The target is a hemerythrin-like domain-containing protein from Paracoccaceae, with the sequence: MSTLSNTPLTELTVDYGTRPTMPAMPEATDVDRRTGRRLAAIHRMHLNDVGRIGIVLDQIEAGEASGKDLSEALTNAEFAQNVRQFGSLCGRECKVLNMHHDAEEYMLFPELATKGNDALRAVVARLVEEHKVVHELLVRLERAAMALMFEVDAQKFNAARAVFRQLETVVHSHFGYEETQLEEAIGVFKVGV

The binder is a nanobody (VHH), numbered sequentially along its chain, that starts as: DVQLVESGGGLVQPGGSLRLSCAASESYFKGYMVAWYRQGPGEQRELVAVISSRGITYYADSVKGRFTISRDNAKNMVYLLMSNLRPEDTAVYYCNRVNSGPWGQGTQVTVSS

Modelled complex:
């Protein structure tokens, strides 16, 4: 069977239109919601790390647009160093994000599925499917970052940039979905994050 | 206080094969990209092969198709299988996490007829 590894990059995404939702839990208290927002705080740390990568990429792109094509810019030592840093940051963050999603699937999601209702189980199942898309994007990003470690060139940078931008879009959407749908349940069911 | 031990080097004829091993303290490689580097006489240390914690590999063009990097995460070991060796592969070989120090003593590979 064809797997995500054969899926074109632009099709490695999440399906907004079919996402199940968790109805409001009327028993949730303000304390419950504050407890559930601990997940969002963890996600903010990961998004801040991703944001730092984005800032380096923005600087590279601004230099590219103002200077010349990317091939000409890469002859500049400072520019090439920024491209190498982009690759290094991408590789580092892939490890951290994989560990975060593995922890969710090992600990957080099973407890929610056990304690929750059918609606919550449907949300959890969708989050696991979305993790598969994120994990494939992380594999591709790691490979592209490795290529930049051996040789900095325009084609390798463009490949890494494309994968990073897709990952960035998918992760933002995935975190937002997870945070909004699990907040009350985490608090009400007293599940650790 | 990291302990890195490279082994498996030796003298080999052109076309020969060697398998290098790399051991570190139990936690040093866990979760990290690990690489083999080499340094020839009077040369700078260069990256040869890299493997991620998930087993994704990448190679220098000069060794593609001849060298294979692998790892055993349970044993905290990384390996380099070198085939069809050439005189230009002669170097001291080192392992480490990518872009890290300190370095082990390395293991000498000498390809000579």
């Amino acid at each position: 069977m064809s797997t995500l590894s054969n899926t074109p990059l632009t099709e490695l995404t999440v399906d907004y239109g079919t996402r199940p939702t968790m109805p409001a839990m009327p028993e949730a208290t303000d304390v419950d919601r504050r407890t559930g927002r601990r997940l969002a705080a963890i996600h903010r740390m990961h998004l801040n790390d991703v944001g730092r990568i984005g800032i380096v990429l923005d600087q590279i792109e601004a230099g590219e647009a103002s200077g010349k094509d990317l091939s000409e810019a890469l002859t500049n030592a400072e520019f090439a160093q920024n491209v190498r840093q982009f690759g290094s940051l991408c590789g580092r963050e892939c490890k951290v994000l994989n560990m975060h999603h593995d922890a969710e699937e090992y600990m957080l999601f099973p407890e929610l599925a056990t304690k929750g209702n059918d609606a919550l189980r449907a949300v959890v199942a969708r989050l696991v499917e979305e993790h598969k898309v994120v994990h494939e994007l992380l594999v591709r990003l790691e490979r592209a970052a490795m290529a930049l470690m051996f040789e900095v060139d325009a084609q390798k940078f463009n490949a890494a940039r494309a994968v990073f931008r897709q990952l960035e879009t998918v992760v933002h959407s995935h975190f937002g979905y997870e945070e909004t749908q699990l907040e009350e349940a985490i608090g009400v069911f007293k599940v650790g994050v | 206080d990291v302990q890195l031990v490279e082994s498996g080097g030796g003298l080999v004829q052109p076309g020969g094969s060697l398998r290098l091993s790399c051991a570190a303290s139990e936690s040093y490689f866990k979760g990290y990209m690990v690489a083999w580097y080499r340094q020839g006489p009077g040369e700078q240390r260069e990256l040869v092969a890299v493997i991620s914690s998930r087993g994704i590999t990448y190679y220098a063009d000069s060794v593609k198709g001849r060298f294979t990097i692998s790892r055993d995460n349970a044993k905290n070991m990384v390996y380099l299988l070198m085939s069809n060796l050439r005189p230009e592969d002669t170097a001291v070989y080192y392992c480490n996490r990518v872009n890290s120090g300190p370095w082990g003593q390395g293991t000498q590979v000498t390809v000579s007829s």

The site is helical. One stretch of the target, R84 to N98, is largely polar, while a second, H135 to F150, places E142 and R143 beside a hydrophobic patch formed by M146, A147, M149 and F150. All structures and binding outcomes described here come from computational prediction, not measurement.

In the starting design, binder M33 (CDR1), V50, I56 and Y58 (CDR2), V98 (CDR3) and framework L47 and A60 cover this patch, and binder S52 and R54 meet target E142. Each round alters the best design so far, called the parent, and is compared with it.

Round 1 combines R54M and I56L, and predicted binding is far weaker. In the parent, R54 forms a salt bridge with target E142 and a hydrogen bond with target N98, while I56 rests against target V139, E142, R143 and M146. The variant cannot be placed reliably, and neither substitution can be singled out.

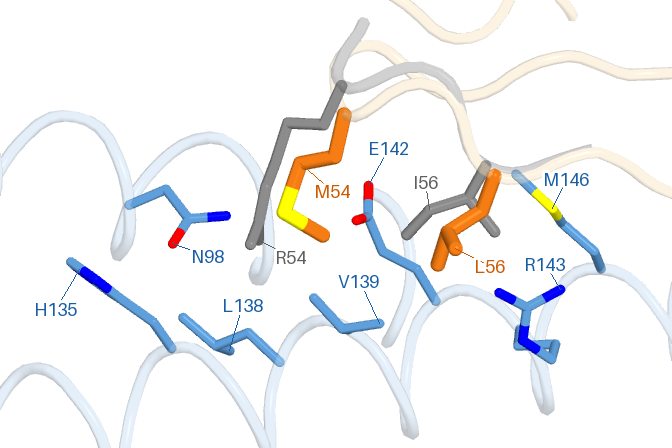
R54M and I56L laid onto the parent's pose near target N98, E142 and M146, with old side chains gray, new ones orange and target residues blue. Only one of the repeated predictions is pictured each time, with dashes for its possible hydrogen bonds; the text follows the consensus of the predictions, so the two can differ.

Round 2 pairs G55L with I56V, and the design ranks higher. Position 55 makes no consistent target contact before or after. The smaller V56 keeps target R143 and M146 but loses V139 and E142. Binder Y58 gains target R143, and R54 loses its hydrogen bond to target N98. These contacts do not clearly explain the gain. Both substitutions are carried forward.

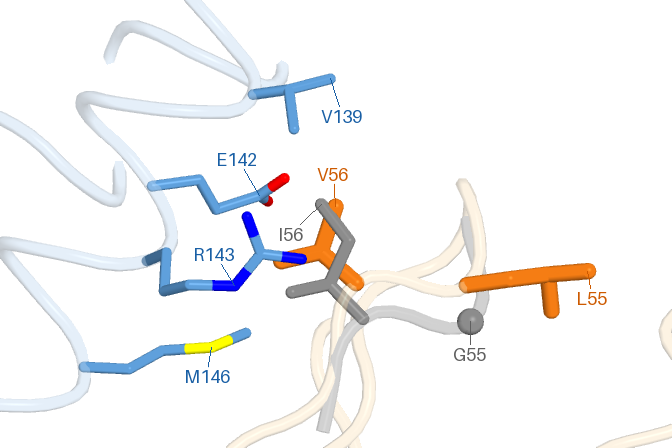
G55L and I56V with target V139, E142, R143 and M146.

In round 3, Y58F with Y59N is computed to be strongly unfavorable. The parent's Y58 lies across target R143, M146, A147 and F150, whereas Y59 only grazes F150. No dependable binding mode emerges to show which change is responsible.

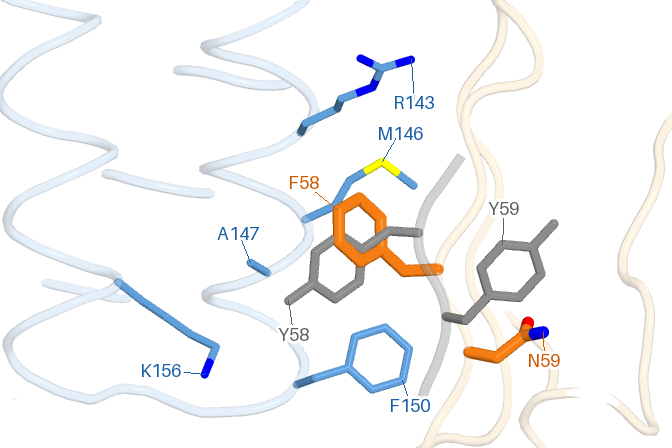
Y58F and Y59N with target R143, M146, A147 and F150.

Round 4 introduces V56I and T57R, and predicted affinity is much lower. In the parent, V56 contacts target R143 and M146, and T57 brushes M146; the variant's placement is uncertain. Because the starting design accommodates I56, the long, charged R57 is the likelier cause, although it is not tested alone.

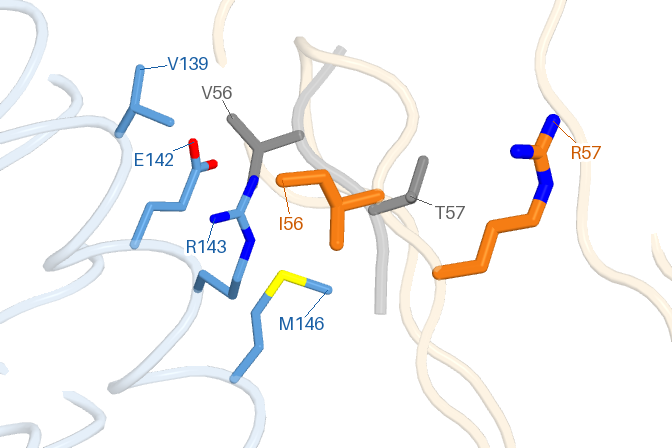
V56I and T57R with target V139, E142, R143 and M146.

Round 5 makes the single substitution S52T, which is expected to hurt greatly. Binder S52 sits against target E142 and hydrogen bonds to it. Threonine retains a hydroxyl, yet no reliable complex is predicted, suggesting that there is little room for its added methyl group.

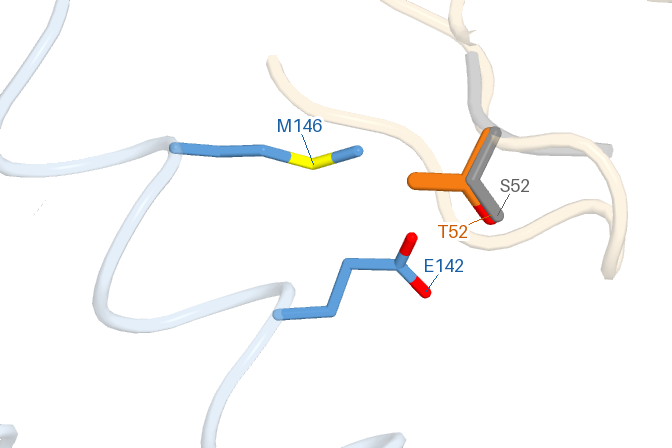
S52T laid onto the parent's pose beside target E142 and M146.

Round 6 tests R54M alone, and predicted binding is far stronger. The parent's arginine touches target N98 and hydrogen bonds to target H135. Methionine instead settles among target C94, K95, N98, L138, V139 and E142, bridging both stretches of the site. A flexible, uncharged chain plausibly suits this pocket of nonpolar groups and the carbon stems of polar residues.

Binder Y32, S53 and N99 also gain contacts with target R92, K95 and R84, respectively, while M33 loses its packing against target M149 and S52 against target E142. The contrast with round 1 suggests that the benefit depends on the neighbors at positions 55 and 56. R54M is kept.

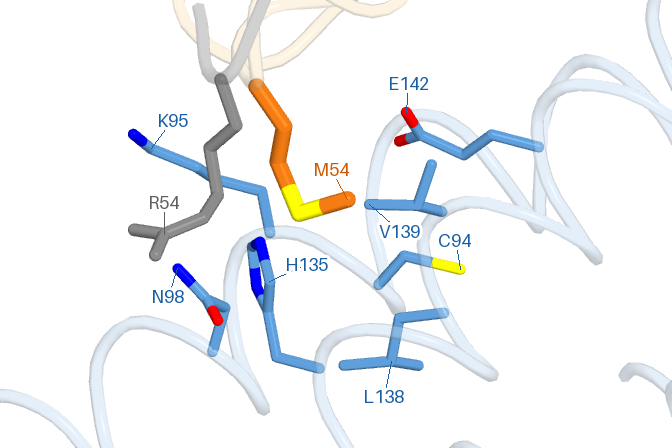
R54M with target C94, K95, N98, H135, L138, V139 and E142.

With Y58W in round 7, the design ranks far lower. Tyrosine spans target R143, M146, A147 and F150, but the tryptophan variant has no trustworthy placement. The larger double ring may not fit this surface.

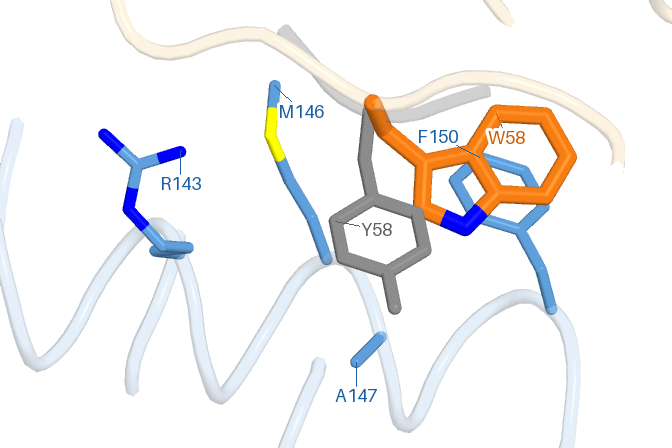
Y58W with target R143, M146, A147 and F150.

Round 8 joins G31F and Y58F, leaving predicted affinity about the same. F58 keeps the tyrosine's partners. Where G31 only skims target G91 and R92, F31 reaches target K95 and M99, but binder Y32 loses target R92 and M33 loses target G91. The gains and losses may cancel, and the parent is retained.

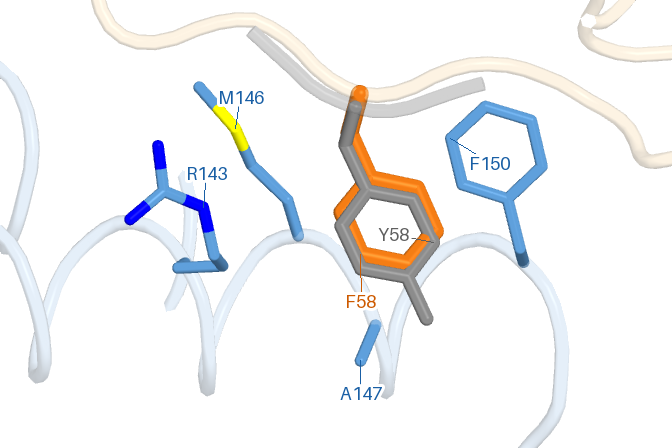
Y58F with target R143, M146, A147 and F150.

In round 9, T57P is computed to be highly unfavorable. T57 has only marginal contact with target R143 and M146, yet the variant cannot be positioned with confidence. Proline removes a backbone hydrogen bond donor and restricts the chain, so it may distort the segment carrying binder V56 and Y58.

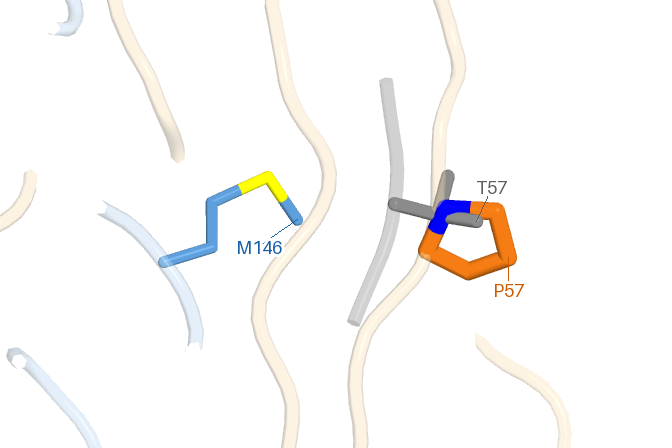
T57P with target M146.

Round 10 isolates Y58F, and predicted binding is essentially unchanged. The ring still covers target R143, M146, A147 and F150, and binder Y32 gains a hydrogen bond to target R92. The hydroxyl at position 58 thus appears dispensable, which points to Y59N as the problem in round 3, albeit in a different parent. Y58 stays.

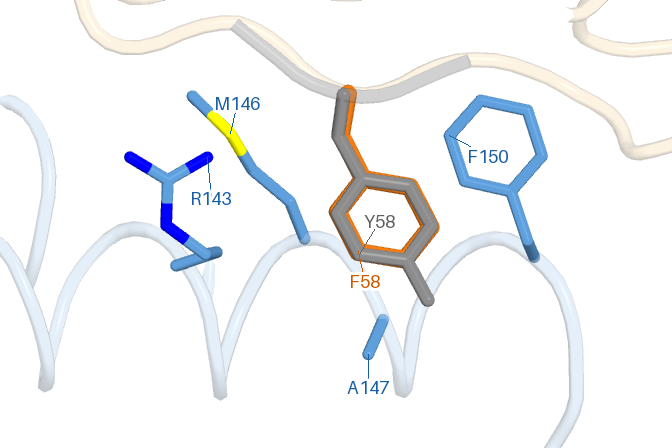
Y58F beside target R143, M146, A147 and F150.

Round 11 combines I51L and Y59K, which together are expected to hurt severely. Binder I51 and Y59 lie at the fringe of target M146 and F150, respectively, and the variant finds no convincing pose. Such light contacts do not explain the loss; either residue may instead support the shape of CDR2.

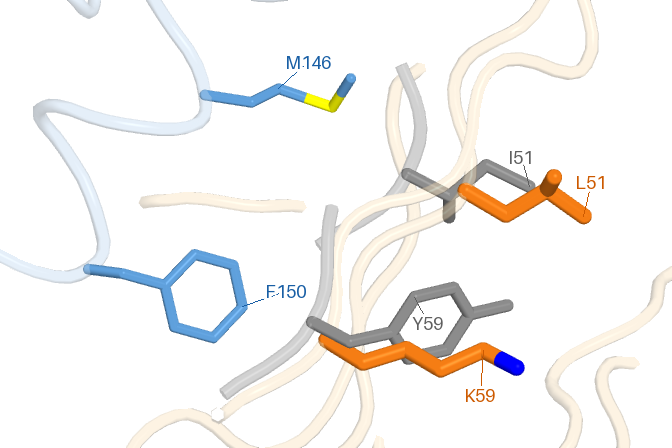
I51L and Y59K with target M146 and F150.

In round 12, M54I lowers predicted affinity. Of the pocket that methionine occupies, isoleucine contacts only target E142. It is also hydrophobic, but its shorter, branched chain apparently lacks the reach.

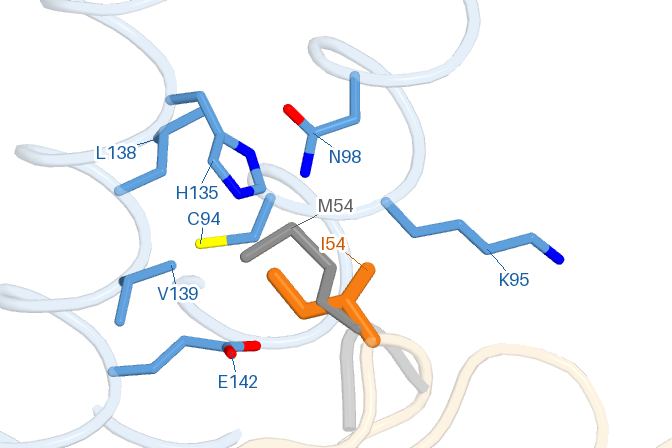
M54I with target C94, K95, N98, L138, V139 and E142.

Round 13 tries M54K, and predicted binding is much weaker. Lysine touches target N98 and forms a salt bridge with target D102, but gives up the rest of the pocket. Binder S52 regains its packing against target E142, while the contacts that Y32, S53 and N99 acquired in round 6 disappear. A charge pair seems a poor exchange for filling the pocket.

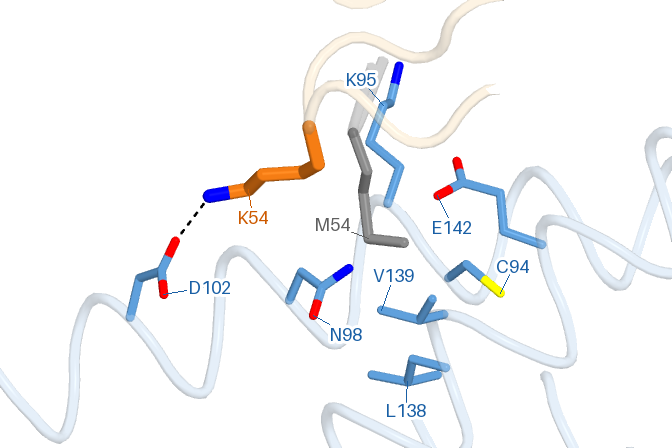
M54K with target K95, N98, D102, L138 and E142.

Round 14 pairs Y32Q with S53G, a combination computed to be favorable. Y32 leans on target R92, whereas Q32 only brushes target S88 and R92. At position 53, packing against target K95 gives way to a backbone hydrogen bond with it, and binder V98 gains target S88. Glycine may let the loop approach more closely, but neither substitution is tested separately. Both enter the parent.

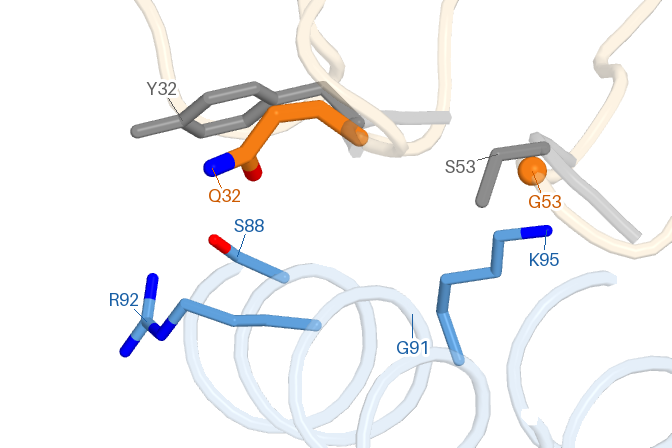
Y32Q and S53G with target S88, G91, R92 and K95.

With T57L and Y59F in round 15, the design ranks far lower. In the parent, T57 lightly touches target R143 and M146, and Y59 grazes target F150. The variant adopts a different pose, with L57 against target T169, H172 and S173 and F59 making no consistent contact. This shift suggests that the pair disfavors the original arrangement.

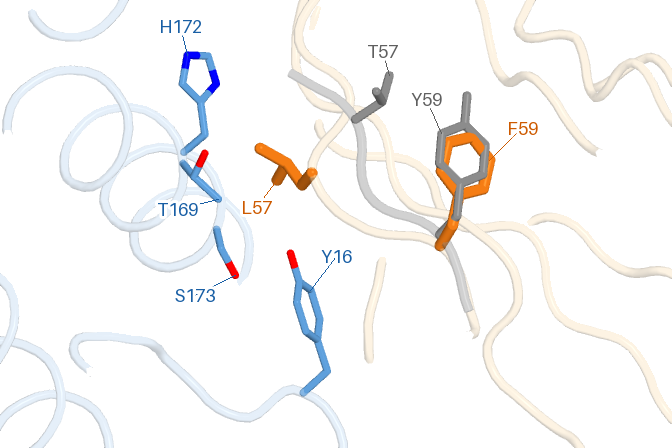
T57L and Y59F, with the parent laid onto the new pose, near target Y16, T169, H172 and S173.

Round 16 combines T57L and Y58T, and predicted affinity is much lower. L57 remains peripheral, just reaching target M146. T58 keeps target M146 and F150 but loses R143 and A147, and binder V98 loses target S88. Removal of the broad aromatic ring is a plausible cause, although T57L, shared with round 15, may also contribute.

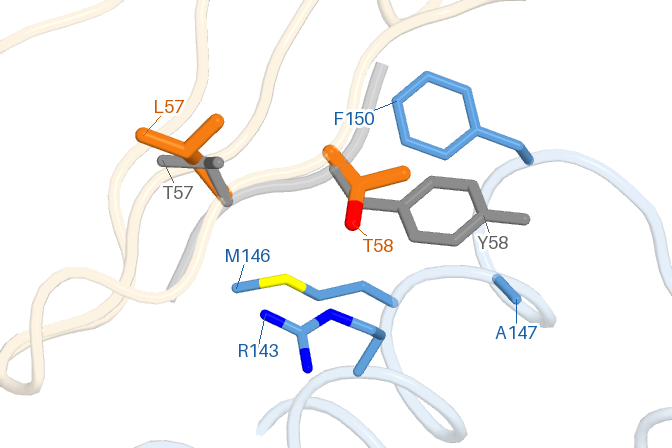
T57L and Y58T with target R143, M146, A147 and F150.

The best design is that of round 14, which carries Y32Q, S53G, R54M, G55L and I56V. It ranks far higher than the start, and its interface is predicted with confidence.

Its sequence is: DVQLVESGGGLVQPGGSLRLSCAASESYFKGQMVAWYRQGPGEQRELVAVISGMLVTYYADSVKGRFTISRDNAKNMVYLLMSNLRPEDTAVYYCNRVNSGPWGQGTQVTVSS

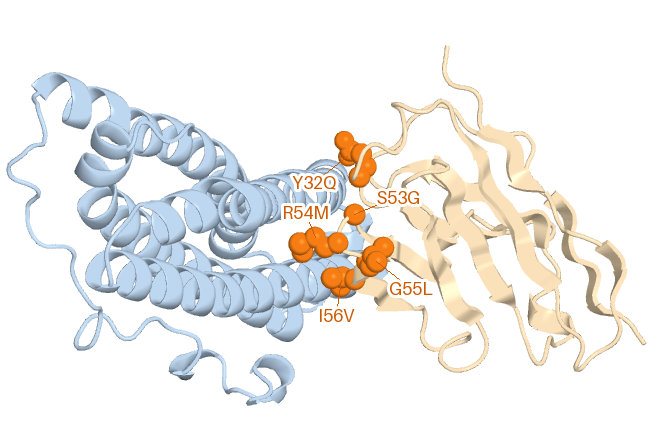
The whole final complex, with the target pale blue, the binder pale orange and side chains that differ from the start as orange spheres.

Against this target, the predictions favor a largely hydrophobic interface centered on CDR2. The clearest preference is for a long, flexible, uncharged side chain at binder position 54: with L55 and V56 alongside, methionine fills the pocket between target C94 and L138 and ranks above arginine, lysine and isoleucine. Position 58 suits a single aromatic ring, tyrosine or phenylalanine, over target R143, M146, A147 and F150. Binder M33, L47, V50, V56, A60 and V98 complete the nonpolar cover, although of these only position 56 is varied. Small residues supply the hydrogen bonds, from binder S52 to target E142 and from the G53 backbone to target K95.

The predictions disfavor threonine at binder position 52, positive charge or a short branched chain at 54, proline at 57 and tryptophan at 58. Binder T57 and Y59 are best retained despite their slight contact with the target, since every variant that alters either ranks far lower, though mostly with another substitution present.